User: The target is thioredoxin from Aeropyrum: MWCSDRMGETVSGSLYQVARTLKDELLKIGDIISRRSSQILVDIDNENLPKVLSQHRVAVILFTAEWCGRCILMQDILTRIASRLFRDDIVFGRVDVDRAFSLAERYGVQHIPTTLIIVEGRVVDALVGSVSEEKLLERINRELTDIEKGGKRIAEKSK
The starting binder is a nanobody, numbered sequentially along its chain: QVQLVESGGGLVQAGGSLRLSCAASGSTSGIQNMGWYRQAPGKQRDFLAVIERDGSAYYADSVKGRFTISRDNAKNTAYLQMNSLKVEDTAVYYCAAGERSPSSRGYWGQGTQVTVSS

Computed backbone of the complex, before any changes:
């Protein structure tokens, strides 16, 4: 009995109460993690866009609609990238053009899916149509590399 | 504009099959994609399948292998063949369609109820 766990001790009544409390906390944490996995992409609209752009140096935003078949593929791709490229300075989001058409107009988005890469509030890349996960990740990493190398000096020279 | 009408819903026993139809009428020449979605009470609408004009089809993981989407472009109709139905497939099933133009809006049907009993 006392060798039933890695510490080789039998759980007493007071330890049982502590273990039950810890189990409850772990279940809450697991529920939170599950919900975060299903909500990796931030839903962006006119109300929250300024805050999202101010709080994140890089934003990768997919313009989509629920009826758009190719957009569903791109949404899955962006979700996978977001789960792999977990950084505090990047936000991955989506704009539903049926709910926030004015954002599509503001950014000149005339075709969905379209993925915008925004760095420090400025659109630096636009991928129109569906693209592979590899291509989208390459484009994101290119912009991250440019930031790390002091890309604004290079960009100013090439303007 | 485009109107979408779903049909073929009903009551079916678990393990059974149903075929849903979505007929589009009106100004249908621009329809590029047609898709199926469902919504159970108190839940968000779930994507199931979409089919492009060229016949390319895409499925949610939850229904791959059980559901098949097809379309008849001459009739402007999409179909959802649902096999091996489960109680958790109980929902209102919606058809949607999108036009070819990037500036156009999508269209939705009013839905058809599917109830799967054990």
């Amino acid at each position: 009995m006392w060798c039933s766990d890695r510490m080789g001790e039998t759980v007493s009544g007071s330890l049982y109460q502590v273990a039950r409390t810890l189990k409850d906390e772990l279940l809450k944490i697991g529920d939170i993690i599950s919900r975060r996995s299903s909500q990796i992409l931030v839903d962006i609209d006119n109300e929250n866009l300024p805050k999202v752009l101010s709080q994140h140096r890089v934003a990768v935003i997919l313009f989509t609609a629920e009826w758009c078949g190719r957009c569903i593929l791109m949404q899955d791709i962006l979700t996978r990238i977001a789960s792999r490229l977990f950084r505090d300075d990047i936000v991955f989001g989506r704009v539903d053009v049926d709910r926030a058409f004015s954002l599509a107009e503001r950014y000149g988005v005339q075709h969905i899916p379209t993925t915008l890469i925004i760095v420090e509030g400025r659109v630096v890349d636009a991928l129109v149509g569906s693209v592979s996960e590899e291509k989208l990740l390459e484009r994101i990493n290119r912009e991250l590399t440019d930031i790390e190398k002091g890309g604004k000096r290079i960009a100013e020279k090439s303007k | 504009q485009v109107q979408l009408v779903e049909s073929g819903g009903g009551l079916v026993q678990a393990g059974g099959s149903l075929r849903l139809s979505c007929a589009a009428s009106g100004s249908t020449s621009g329809i590029q994609n047609m898709g199926w979605y469902r919504q159970a009470p108190g839940k968000q609408r779930d994507f199931l399948a979409v089919i492009e004009r060229d016949g390319s089809a895409y499925y949610a993981d939850s229904v791959k292998g059980r559901f098949t989407i097809s379309r008849d472009n001459a009739k402007n109709t999409a179909y959802l063949q649902m096999n091996s139905l489960k109680v958790e497939d109980t929902a209102v099933y919606y058809c949607a369609a999108g036009e070819r133009s990037p500036s156009s809006r999508g269209y939705w049907g009013q839905g058809t109820q599917v109830t799967v009993s054990s």
Where do they meet?

Model: The site spans the target's Glu66 to Leu73, Val97 to Glu105 and Val109 to Pro113. The binder's Tyr37 and Trp108 rest on Glu66, Val50 on Gly69, Phe47 on Ile72, Tyr58 on Leu73, and Pro102 on Gln110 and His111. All structures and outcomes here are computed, not measured.

User: In the binder's CDR3, Gly98 grazes the target's Trp67, and Pro102 lies against Gln110 and His111. Does Gly98→Leu/Pro102→Gly lose affinity?

Model: Yes, predicted affinity falls, and no reliable pose emerges. Leucine may crowd Trp67, or glycine may loosen the loop.

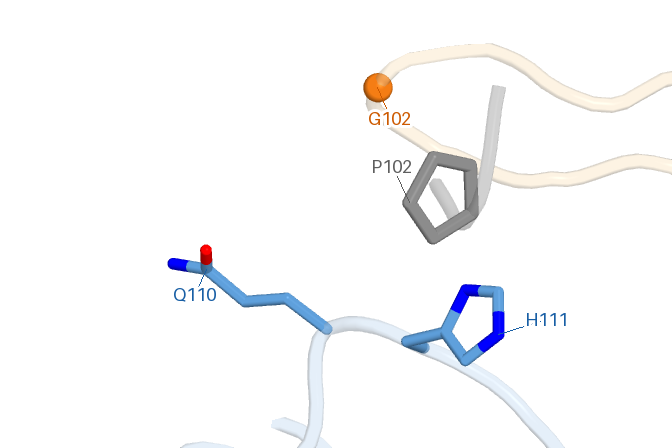
Pro102→Gly overlaid near Gln110 and His111, with old side chains gray, new ones orange and target residues blue. Here and below, any dashes link polar atoms that lie close in one sampled model; the description keeps to bonds found in a majority of the models.

User: The binder's Gly106, also in CDR3, skims Trp67 too. Can Gly98→Leu/Gly106→Ala be regarded as beneficial?

Model: No, it is predicted to be detrimental, and its placement is uncertain. Both edits add bulk where space may be short.

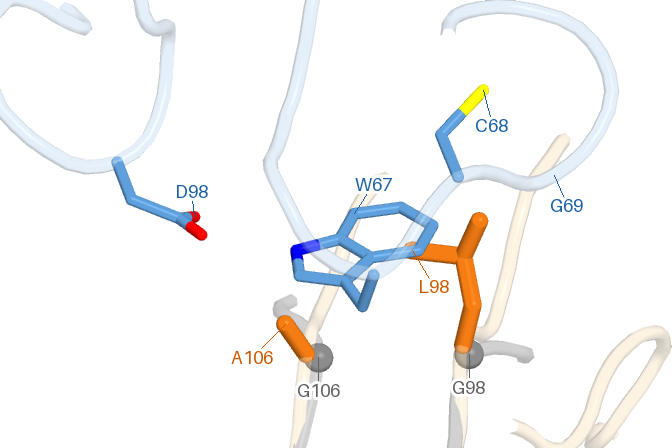
Gly98→Leu/Gly106→Ala overlaid near the target's Trp67, Cys68, Gly69 and Asp98.

User: The binder's Asn33, in CDR1, brushes Trp67, Cys68 and Gly69, while Pro102 meets Gln110 and His111. Is Asn33→Val/Pro102→Gly likely to gain or lose affinity?

Model: Likely to lose it, with no dependable pose. Valine gives up side-chain hydrogen bonding and glycine gives up packing surface; either could matter.

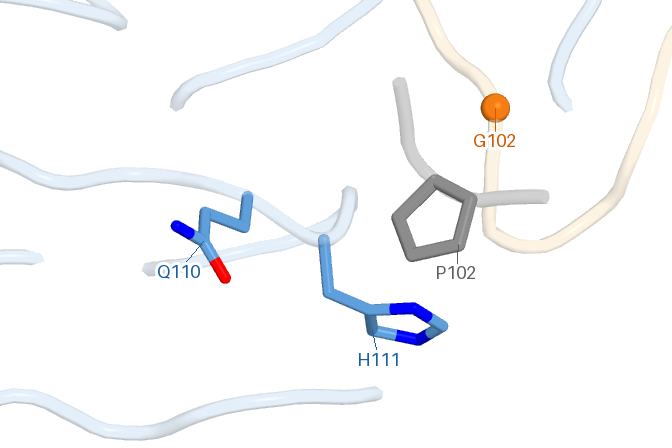
Pro102→Gly overlaid near the target's Gln110 and His111.

User: Does Gly106→Asp alone, beside the target's Trp67, cost affinity?

Model: Yes, the prediction is weaker, and the pose is unresolved. This spot may lack room for a side chain, or need glycine's backbone freedom.

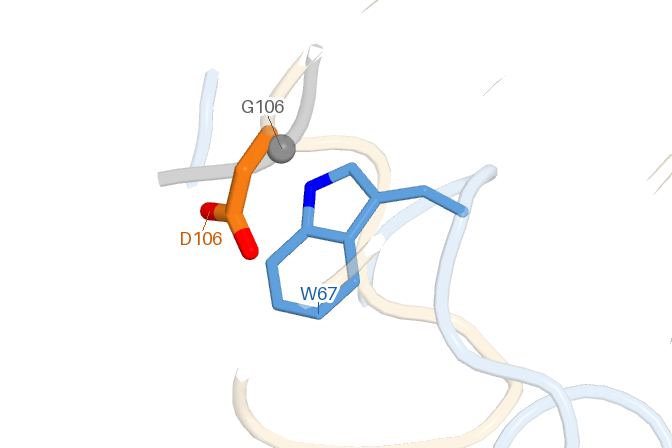
Gly106→Asp overlaid near the target's Trp67.

User: The binder's Tyr58, in CDR2, leans on Leu73, and Pro102 on Gln110 and His111. Is Tyr58→Val/Pro102→Val beneficial?

Model: Yes, predicted binding improves, making this the working design. Val58 still meets Leu73. Val102 keeps proline's partners, adds the target's Val97, Phe101 and Val109, and forms a backbone-to-backbone hydrogen bond with Gln110. The binder's Arg45 gains a salt bridge to Glu66, while Tyr37 stops packing there.

Valine plausibly suits this hydrophobic patch and, unlike proline, has a backbone NH to offer, though neither edit is isolated.

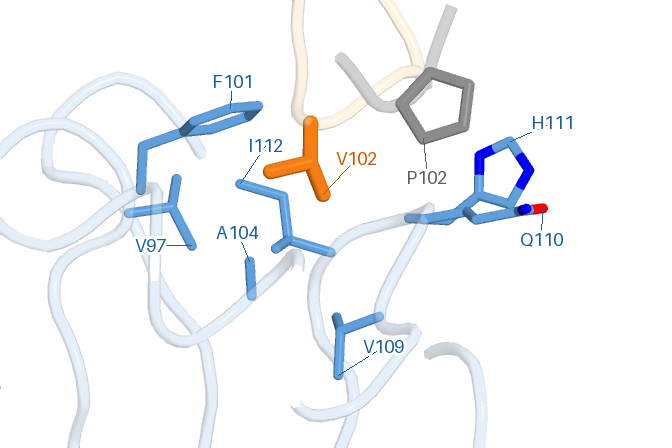
Pro102→Val among the target's Val97, Phe101, Val109, Gln110 and His111, with the old binder overlaid on the new pose.

User: Would Gly98→Asn/Gly106→Ala, replacing both glycines that skim Trp67, gain or lose affinity?

Model: It is expected to lose a great deal, and no convincing pose appears. Crowding may again be responsible, this time with a polar residue at 98.

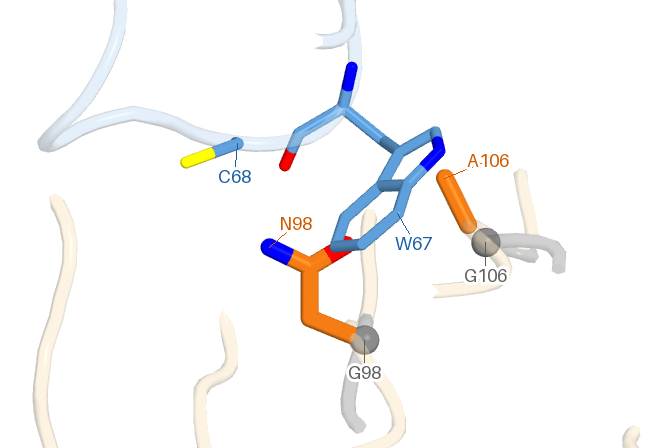
Gly98→Asn/Gly106→Ala overlaid near the target's Trp67 and Cys68.

User: In CDR3, Ala96 just reaches Trp67, and Arg100 has a backbone hydrogen bond with the target's His111. Does Ala96→Val/Arg100→Glu lose affinity?

Model: Yes, modelled affinity drops. Yet Val96 packs against Trp67, Glu100 forms a salt bridge with the target's Arg70 and a backbone hydrogen bond with Ile112, and the binder's Asn33 bonds to Gly69's backbone. These favorable-looking contacts do not explain the loss.

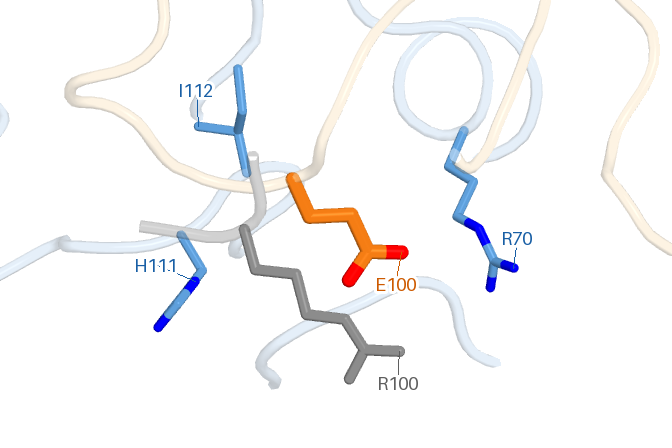
Arg100→Glu near the target's Arg70, His111 and Ile112.

User: Can Gly106→Arg, at the edge of the target's Trp67, be considered helpful?

Model: No, it is predicted to be strongly detrimental, with no settled pose. Both charges now do poorly here, which suggests a problem of size or backbone shape.

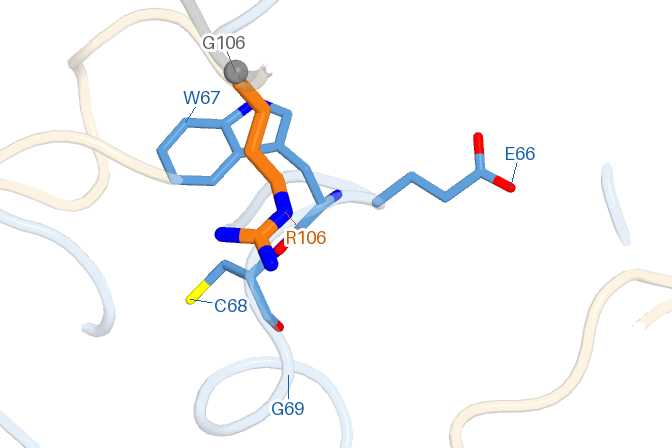
Gly106→Arg overlaid near the target's Glu66, Trp67, Cys68 and Gly69.

User: The binder's Val102 nestles among Val97, Phe101, Val109, Gln110 and His111. Assess whether Val102→Asn gains or loses affinity.

Model: It likely loses heavily, and its pose is unreliable. Asparagine is similar in size and keeps the backbone NH, so the position probably needs a nonpolar side chain.

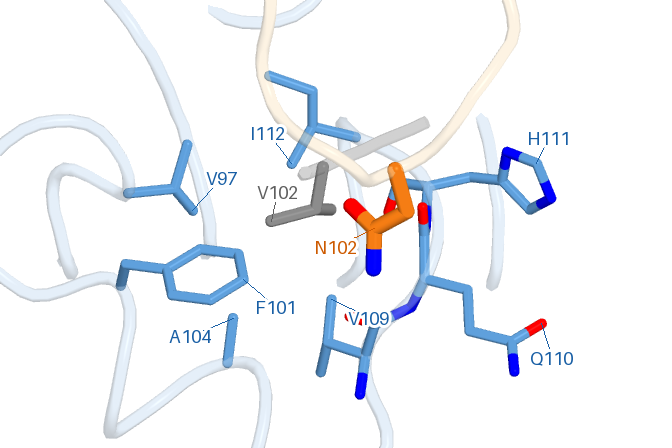
Val102→Asn overlaid among the target's Val97, Phe101, Val109, Gln110 and His111.

User: Gly98 and Ser104, both in CDR3, lightly touch Trp67. Does Gly98→Tyr/Ser104→Lys lose affinity?

Model: Yes, predicted affinity falls sharply, leaving no trustworthy pose. Two large side chains may overfill the space around Trp67, though their shares cannot be separated.

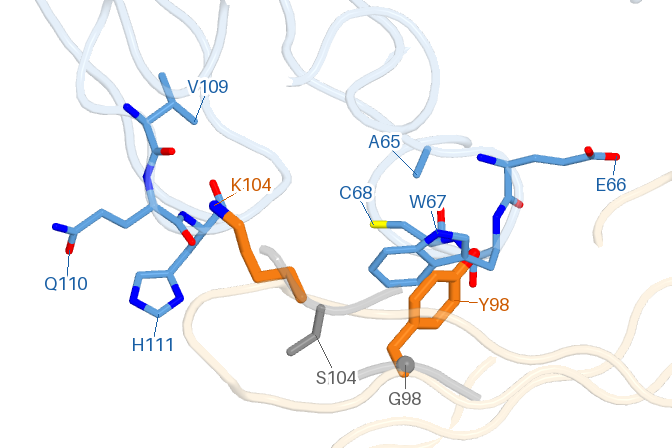
Gly98→Tyr/Ser104→Lys overlaid near the target's Glu66, Trp67, Gln110 and His111.

User: In the working design, CDR2's Val50 grazes the target's Arg70, and Gly106 grazes Trp67. Is Val50→Ile/Gly106→Ser beneficial?

Model: No, it is computed to be very detrimental, and its placement is unclear. Losing Gly106 could suffice, so this says little about isoleucine.

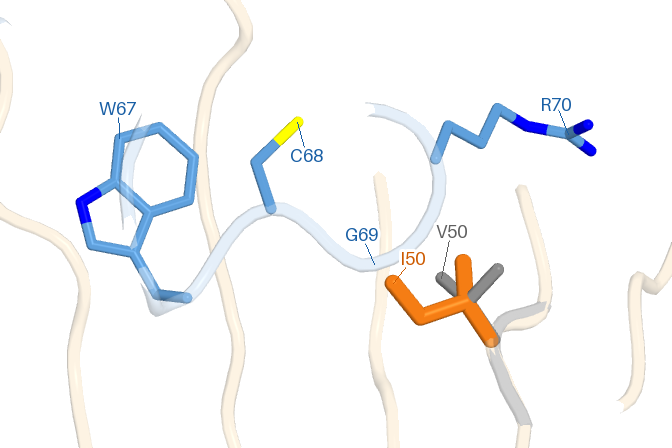
Val50→Ile overlaid near the target's Trp67, Cys68, Gly69 and Arg70.

User: Is Ser104→Asp/Gly106→Glu, changing two marginal contacts with Trp67, likely to gain or lose affinity?

Model: Likely to lose substantially, with no clear pose. Besides removing the glycine, it may put negative charge too near the target's Glu66.

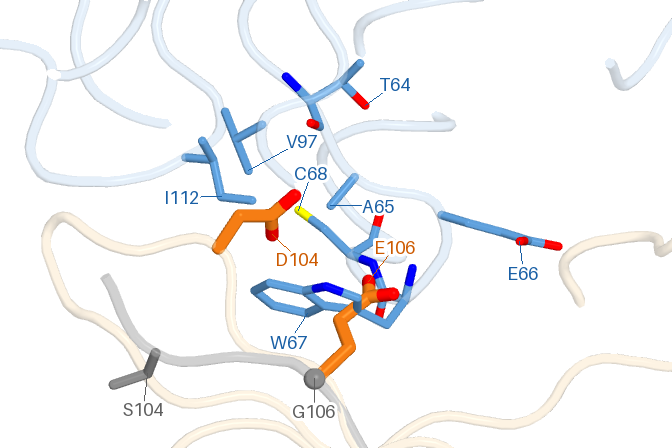
Ser104→Asp/Gly106→Glu overlaid near the target's Glu66, Trp67 and Cys68.

User: The binder's Asn33 now only brushes Trp67. Does Asn33→Glu lose affinity?

Model: No, it gains predicted affinity and becomes the working design. Glu33 hydrogen-bonds to the backbone of the target's Gly69, and the binder's Arg100 settles against Ile112. Gly69 lies at the start of a helix, where exposed NH groups and the helix dipole probably favor a carboxylate.

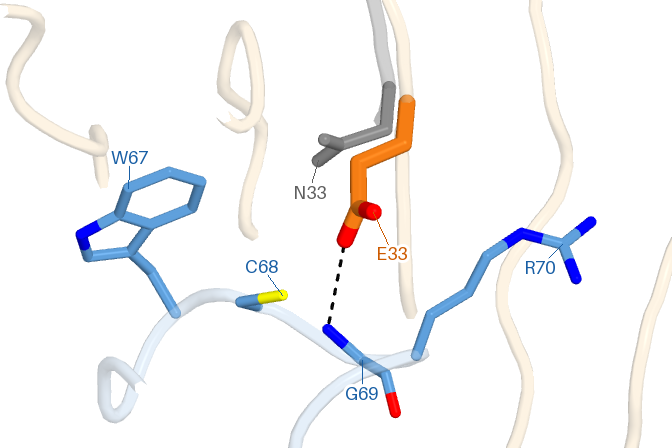
Asn33→Glu near the target's Trp67, Cys68, Gly69 and Arg70.

User: CDR2's Ser56 skims the target's Arg70, and Gly106 skims Trp67. Can Ser56→Glu/Gly106→Arg be regarded as beneficial?

Model: No, it is predicted to be severely detrimental, without a credible pose. Arg106 alone is already costly in the predictions, so it could mask any attraction between Glu56 and Arg70.

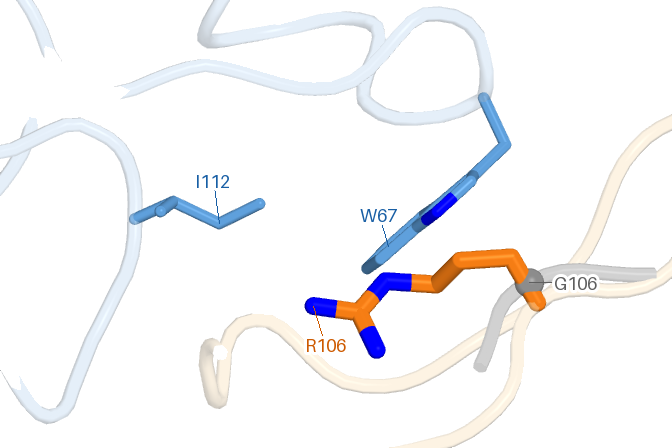
Gly106→Arg overlaid near the target's Trp67 and Ile112.

User: The binder's Val58 rests on Leu73, and CDR3's Ser103 just reaches the target's Phe101. Is Val58→Tyr/Ser103→Arg likely to gain or lose affinity?

Model: Likely to gain greatly, and it becomes the working design. The restored Tyr58 packs against Leu73 and Arg70 and hydrogen-bonds to Arg70, while Arg103 only grazes Phe101 and Glu105. The binder's Glu33, Tyr37 and Val50 gain packing on Cys68, Ile72 and Arg70 respectively, and Arg100 no longer sits close to the like-charged Arg70.

Tyrosine's reach and hydroxyl may help, as may arginine's charge near Glu105, but neither edit can take sole credit.

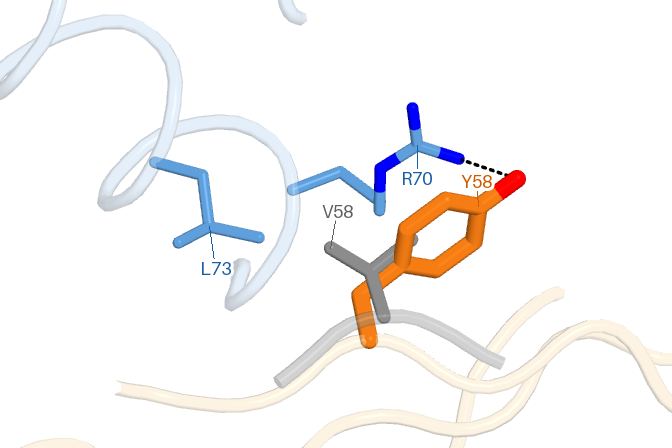
Val58→Tyr near the target's Arg70 and Leu73.

User: Which design is best overall?

Model: That last mutant, which carries Asn33→Glu/Pro102→Val/Ser103→Arg. It is predicted to bind far better than the start, with a confidently modelled interface.

Its sequence is: QVQLVESGGGLVQAGGSLRLSCAASGSTSGIQEMGWYRQAPGKQRDFLAVIERDGSAYYADSVKGRFTISRDNAKNTAYLQMNSLKVEDTAVYYCAAGERSVRSRGYWGQGTQVTVSS

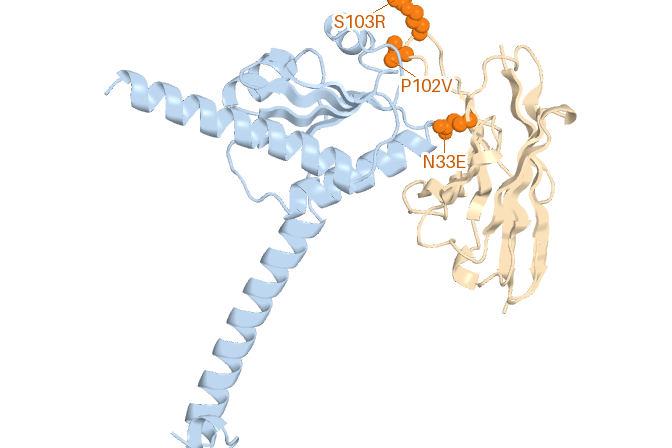
The final complex, with the target pale blue, the binder pale orange and side chains that differ from the start as orange spheres.

User: What does this target want from a binder?

Model: The predictions favor a compact hydrophobic residue at binder position 102, against the target's Val97, Phe101, Ala104 and Val109, and glutamate at 33, bonding to Gly69's backbone. Binder residues 100 and 102 pair through their backbones with Ile112 and Gln110.

In the best model, the binder's Val50, Glu52 and Tyr58 surround Arg70 with packing, a salt bridge and a hydrogen bond. The aromatic Tyr37, Phe47 and Tyr58 cover Ile72 and Leu73, while Tyr37, Ala96, Arg100 and Trp108 enclose Trp67.

The predictions argue against a polar residue at 102 and against replacing Gly106. Gly98 and Ser104 also seem best kept, though neither is changed alone. Light contact with Trp67 need not mean spare room, and a new salt bridge does not guarantee better predicted binding.